# Mutations in a minibinder against a bacterial ABM domain-containing protein

The target is an ABM domain-containing protein from bacteria.

Target sequence: MARIVVAGIVEFAPEVRDEALIKGKELIEGAYTEKGCIHYLWTADLNHPGRVVVYEEWECADDLEAHLKGEWYRNMFGHLAQFNIVGAETNKFRIDRKEPVYGKDGIATAYFTDENT

Starting binder sequence: QSERDEEIFEEMMSVFWKAQRIKNKNDGKLTPEQVKDFKSKLRVLLDKAKDNPDLQSILQQVISQLDQ

The predicted pose of the binder on its target:
């Protein structure tokens, strides 16, 4: 069963980005109650006014599918649409391997230990 | 939530992202004809959702955003 990561950006006008996130807090908390939700992060990018960075992690595709058909997802979209979404790019990633960037020796590496990349 | 409501929401999302894709190509703009066409499609969905106030509210917000 493959872990799914959803990651990307959603764009708003700079003057409404923070309000959209602050007023969406209960919807984010609601998504965390759903089966298989490991992370559900919608955060301000301080280097790009108006930009929200999205990071979600789901135990499997079926759990993400249930979220996408559920009320927390639907209500989140309706909430954000009030603030005029001006752009979005979000992708799903099927994770076959997850390894720490820093090994037990504390040294960062980009390379995975498996021989079948 | 009925299967009909799911279909309405999915069709709304399809319209929304199609409009966004066009805007991305056209310097953030839809033509007046495209705005009229997209609004017409969304108003059909609004009528189909008449028994679901939450879905109606979402649809009205999406329609409103096309004027931006």

All structures and changes in binding described here are computed predictions, not laboratory measurements.

## The ends of the binder's first helix

The Q1M mutant ranks about the same as the starting design, which remains the running best. Gln1, in the binder's N-terminal loop, has no persistent contact with the target. The placement of Met1 is uncertain, so no structural interpretation is possible.

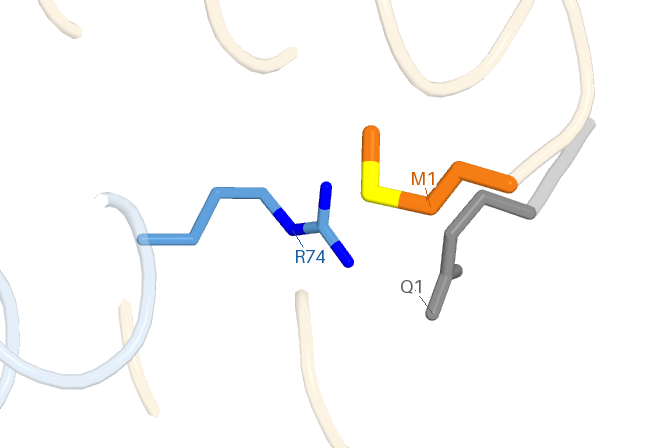
Q1M with target Arg74; in the close-ups, the old side chain is gray, the new one orange and target residues blue. Dashes in these pictures mark polar contacts in a single prediction; some don't hold up in repeat predictions, and the text doesn't count them.

E6G leaves predicted binding essentially unchanged and is not kept. Glu6, early in the binder's first helix, rests against target Lys69, whereas glycine only grazes target Arg74. Elsewhere, binder Gln65 gains a hydrogen bond to the backbone of target Gln82. The Lys69 contact appears dispensable.

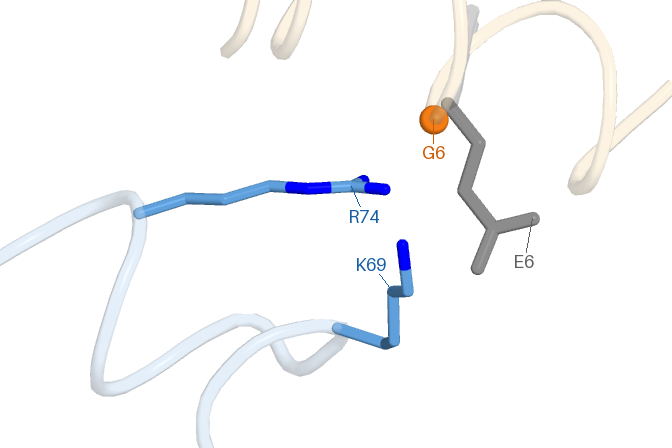
E6G beside target Lys69 and Arg74.

N24L is predicted to improve binding greatly, and this mutant becomes the running best. Asn24, late in the first helix, has no stable partner, but leucine packs against target Ile9, Gly87, Ala88 and Glu89. Covering this strand surface with a nonpolar side chain plausibly adds an anchor.

The binder also shifts. Its Glu10 forms a salt bridge with target Arg74, while its Met13 and Trp17 reach target Tyr73 and Phe77, respectively. Binder Phe9 leaves Tyr73, binder Ile58 leaves Arg74, and binder Gln20 loses its hydrogen bond to the backbone of target Ile85. This rearrangement may contribute to the gain.

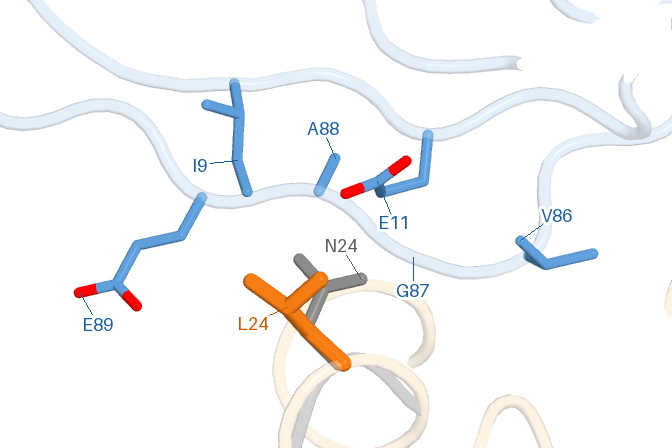
N24L, with the old binder laid onto the new pose, near target Ile9, Glu11 and Val86 through Glu89.

## The target's helical face and adjoining loop

With Q65L, made on the N24L design, predicted affinity falls sharply. Gln65, in the binder's third helix, hydrogen-bonds to the backbone of target Ala81 and Phe83. Leucine touches Ala81 but cannot form these bonds, and binder Gln61 loses its own contact with Ala81. This stretch of backbone seems to need a polar partner.

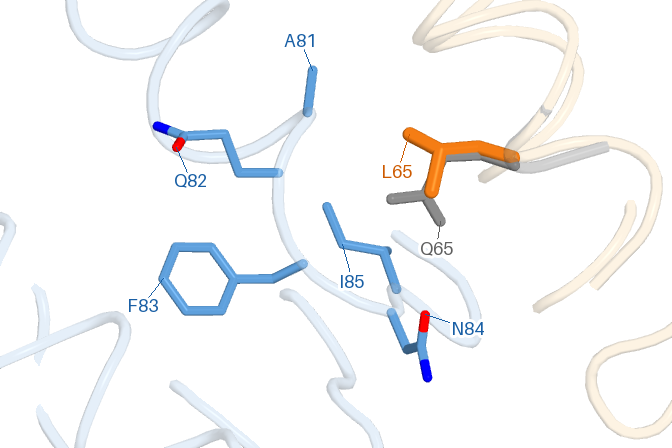
Q65L alongside target residues Ala81 through Ile85.

M12E is predicted to destabilize the complex severely. Met12, in the first helix, lies against target Phe77. Glutamate still reaches the ring, but binder Val62 separates from it and binder Gln61 from target Ala81. A likely cause is the cost of burying a carboxylate in a hydrophobic cluster.

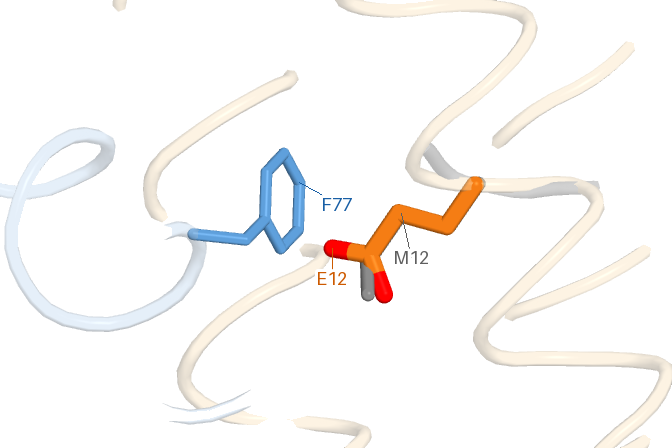
M12E next to target Phe77.

The Q61T mutant ranks level with the running best and is set aside. Gln61, in the third helix, packs against target Ala81 and Gln82, which the shorter threonine hardly reaches. Glutamine's packing here therefore seems to add little.

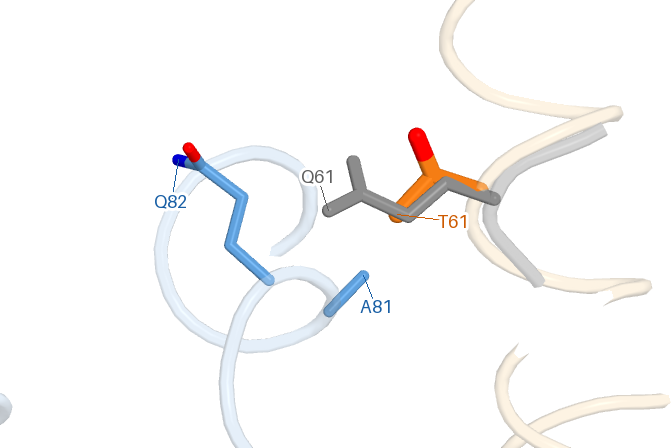
Q61T with target Ala81 and Gln82.

Predicted binding is greatly reduced by K23I. Lys23, in the first helix, hydrogen-bonds to the backbone of target Ile85 and lies along target Val86. An isoleucine side chain cannot donate that bond, which may explain the loss, although the mutant's pose is too uncertain to assign new contacts.

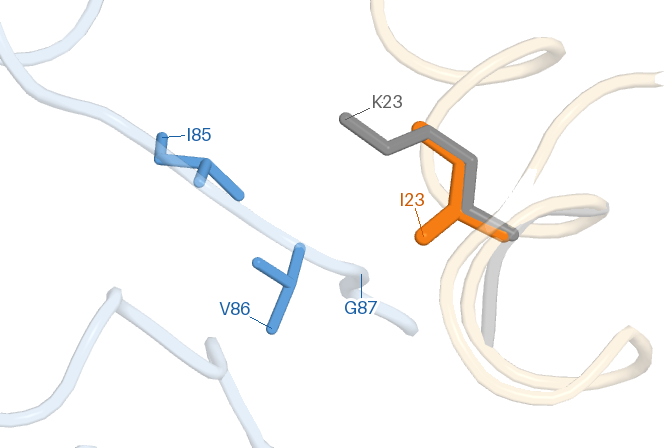
K23I, with the mutant laid onto the earlier design's pose, beside target Ile85, Val86 and Gly87.

M13I makes no appreciable difference to predicted affinity, so methionine stays. Both side chains reach from the first helix to target Tyr73 and Phe77, although binder Gln61 loses contact with target Ala81 in the mutant. One sizeable hydrophobic residue apparently substitutes for the other.

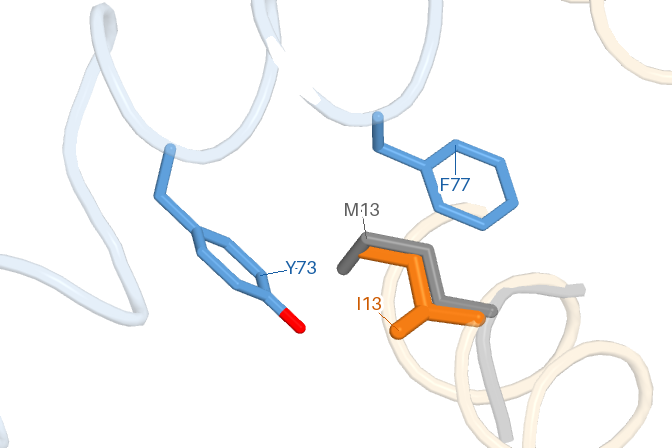
M13I with target Tyr73 and Phe77.

E3P is neutral for predicted binding and is not adopted. Neither glutamate nor proline engages the target consistently. Proline usually disrupts helices but is often tolerated in the first turn, where this binder residue sits.

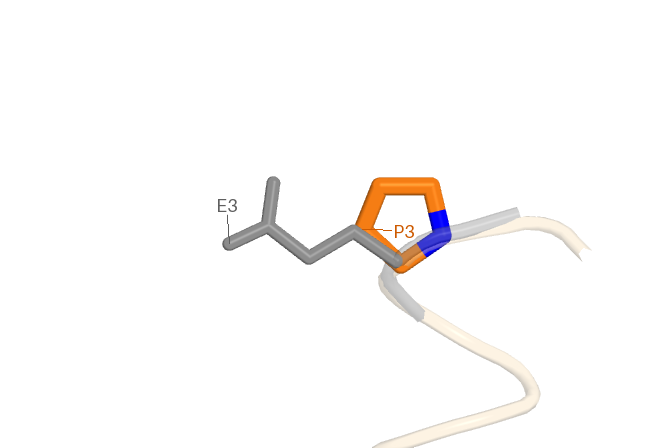
E3P, with no target residue close enough to be drawn.

F9N is predicted to impair binding. Phe9, in the first helix, packs against target Arg74 and Phe77, whereas asparagine merely brushes Arg74. The salt bridge from binder Glu10 to Arg74 also disappears. A small amide probably cannot replace the broad nonpolar surface of the ring.

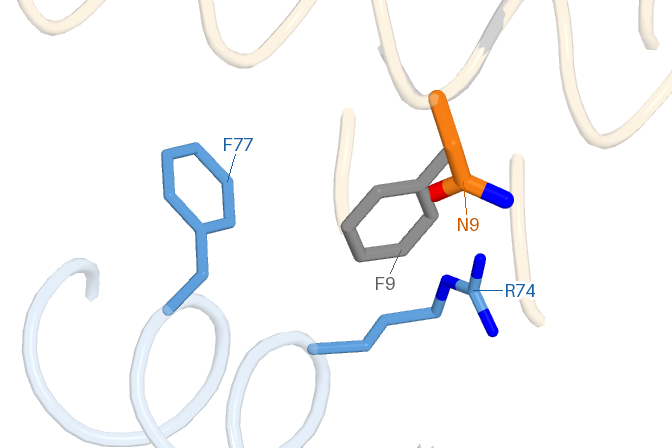
F9N beside target Arg74 and Phe77.

Q61D raises predicted affinity and joins N24L in the running best. Aspartate keeps glutamine's contact with target Ala81 but gives up target Gln82, while binder Ile58 gains contact with target Gly78. Shortening alone is an unlikely explanation, since threonine brings no benefit. The charge or shape of aspartate may help seat the third helix, but the contacts do not settle the cause.

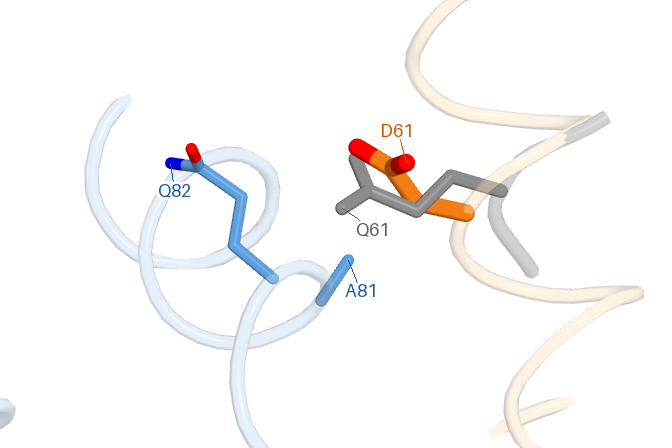
Q61D with target Ala81 and Gln82.

On this new background, Q65N ranks about the same, and glutamine is retained. Binder Gln65 now hydrogen-bonds to the backbone of target Leu80, Ala81, Phe83 and Ile85; the shorter asparagine preserves the bonds to Ala81 and Phe83. Together with Q65L, this suggests that having an amide to engage the backbone matters more than the full extent of its network.

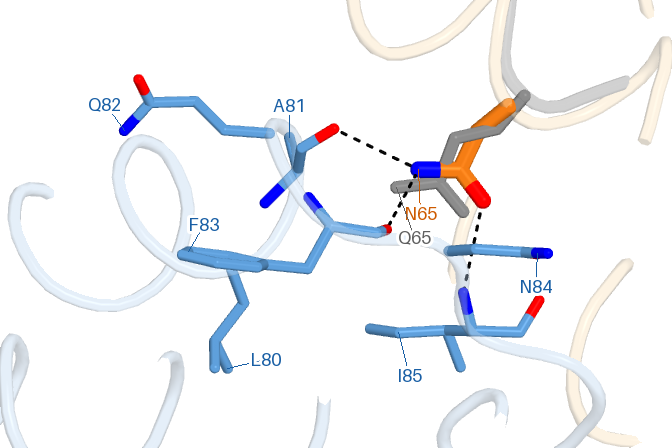
Q65N alongside target residues Leu80 through Ile85.

## The target's aromatic patch and neighboring strands

Predicted binding is improved by M13T, which is carried forward with N24L and Q61D. Binder Met13 touches target Tyr73 and Phe77, whereas threonine touches only Phe77. Binder Phe9 regains Tyr73, and the salt bridge between binder Glu10 and target Arg74 is lost. A side chain smaller than methionine or isoleucine may give the aromatic rings room to pack together.

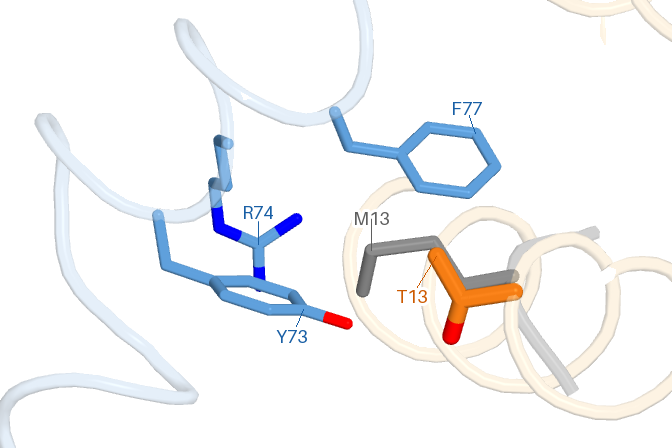
M13T with target Tyr73, Arg74 and Phe77.

The W17T mutant ranks far lower than this running best. Trp17, in the first helix, hydrogen-bonds to target Tyr73 and packs against target Phe77, Leu80 and Ala88. Threonine maintains none of these contacts, and binder Phe9 loses Tyr73. The large indole appears to bridge the target's helix and strand, a span that threonine cannot cover.

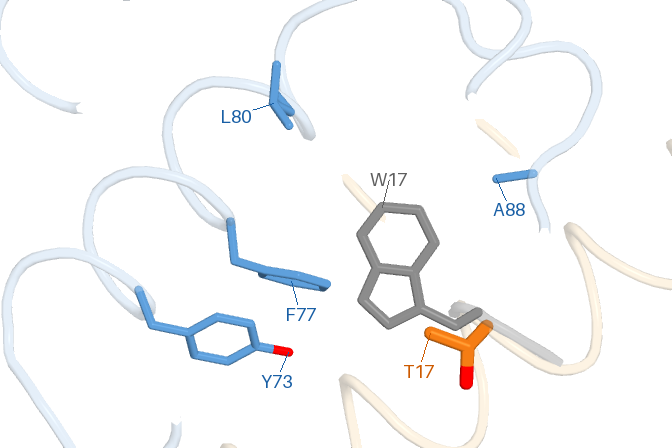
W17T among target Tyr73, Phe77, Leu80 and Ala88.

With L24H, predicted affinity holds steady, and leucine is kept. Histidine covers the same target residues, Ile9, Gly87, Ala88 and Glu89, although binder Arg21 loses contact with Glu89. Given the much lower rank with asparagine, the site seems to reward a side chain large enough to cover it, even a partly polar one.

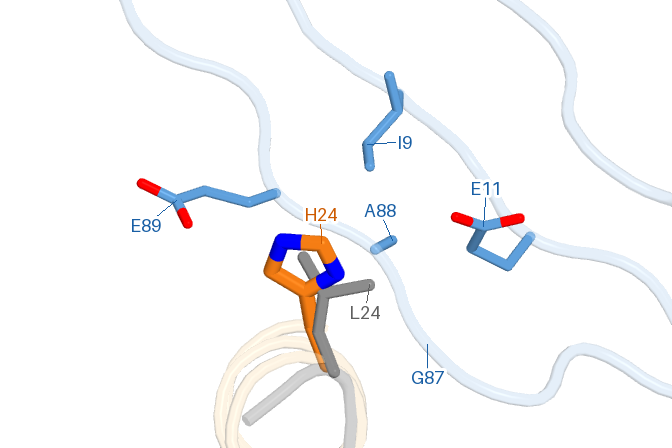
L24H with target Ile9, Glu11, Gly87, Ala88 and Glu89.

S14G has no clear effect on predicted binding and is not carried forward. Neither residue at this first-helix position makes lasting contact with the target. Glycine tends to weaken helices, but no such cost is evident in the ranking.

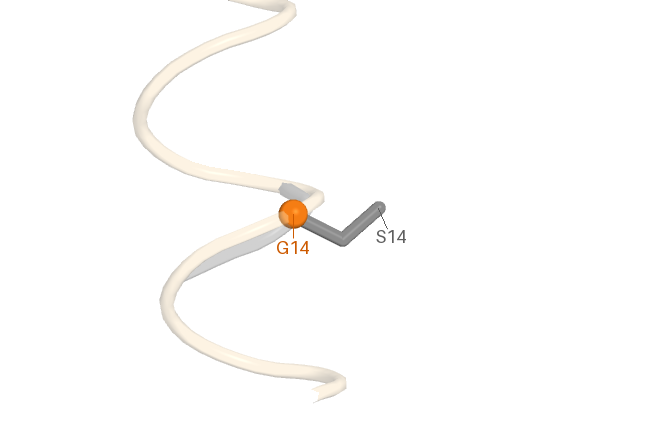
S14G, with no target residue near enough to appear.

K23T is predicted to impair binding severely. Binder Lys23 bonds to the backbone of target Ile85 and packs against target Val86; threonine replaces both interactions with a hydrogen bond to the Val86 backbone. The new bond evidently does not compensate. As isoleucine is also costly, lysine's reach or charge may matter, or β-branched side chains may fit poorly here.

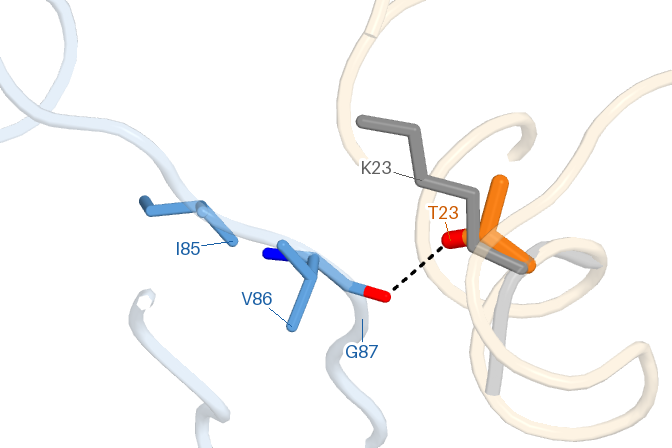
K23T beside target Ile85, Val86 and Gly87.

The K25Y mutant ranks alongside the running best without replacing it. Lys25, late in the first helix, makes only glancing contact with target Glu89, while tyrosine packs against it and forms a hydrogen bond. These added contacts bring no predicted benefit, perhaps because water competes for them at the rim of the interface.

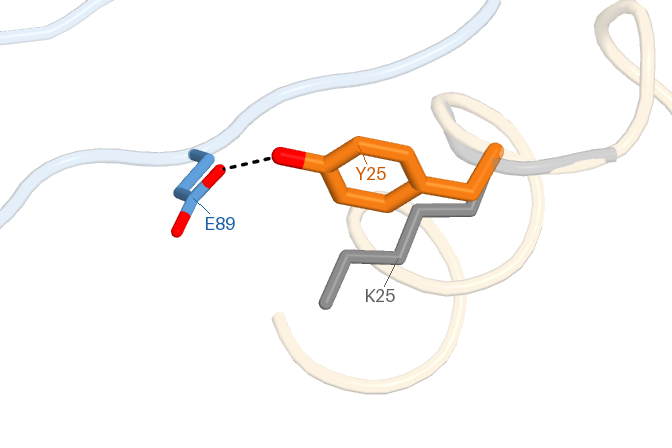
K25Y next to target Glu89.

Predicted binding is about unchanged by T13A, so threonine stays in the binder. Alanine, like threonine, contacts target Phe77. This suggests that the benefit of M13T comes from reduced bulk rather than from the hydroxyl group.

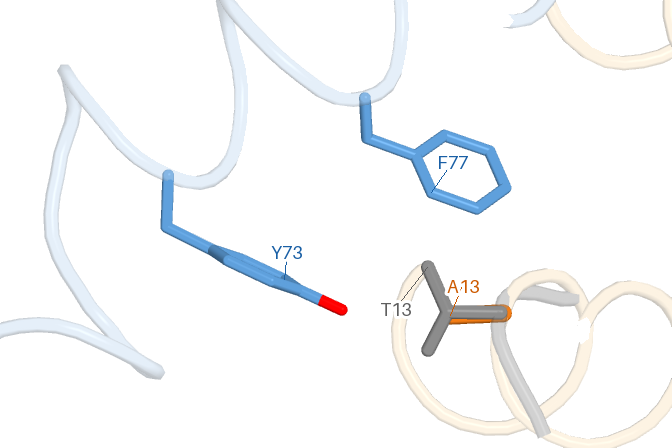
T13A with target Tyr73 and Phe77.

## The whole interface

The overall best design combines M13T, N24L and Q61D. It ranks far higher than the starting design, and its interface is predicted with confidence.

Final binder sequence: QSERDEEIFEEMTSVFWKAQRIKLKNDGKLTPEQVKDFKSKLRVLLDKAKDNPDLQSILQDVISQLDQ

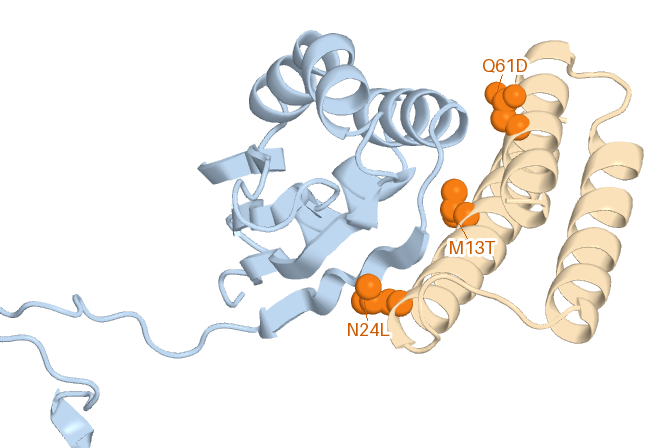
The final complex, with the target pale blue, the binder pale orange and side chains that differ from the start as orange spheres.

The predictions favor a binder that surrounds target Phe77 with hydrophobic side chains, here Phe9, Met12, Phe16, Trp17, Ile58 and Val62. Mutations support large aromatic residues at binder positions 9 and 17 and a nonpolar one at 12, while the roles of the others rest on modelled contacts alone. Within this cluster, position 13 does best with a small residue such as threonine or alanine.

On the target's strands, the predictions favor leucine or histidine at binder position 24, covering target Ile9 and Gly87 through Glu89. Along the target backbone from Leu80 to Val86, they favor hydrogen-bonding partners: lysine at binder position 23 and glutamine or asparagine at 65. Aspartate is preferred at binder position 61, for reasons that remain unclear.

The predictions disfavor a carboxylate at binder position 12, small polar replacements at 9 or 17, leucine at 65, and isoleucine or threonine at 23. The substitutions tested at positions 1, 3, 6, 14 and 25 are tolerated but offer no predicted gain in affinity.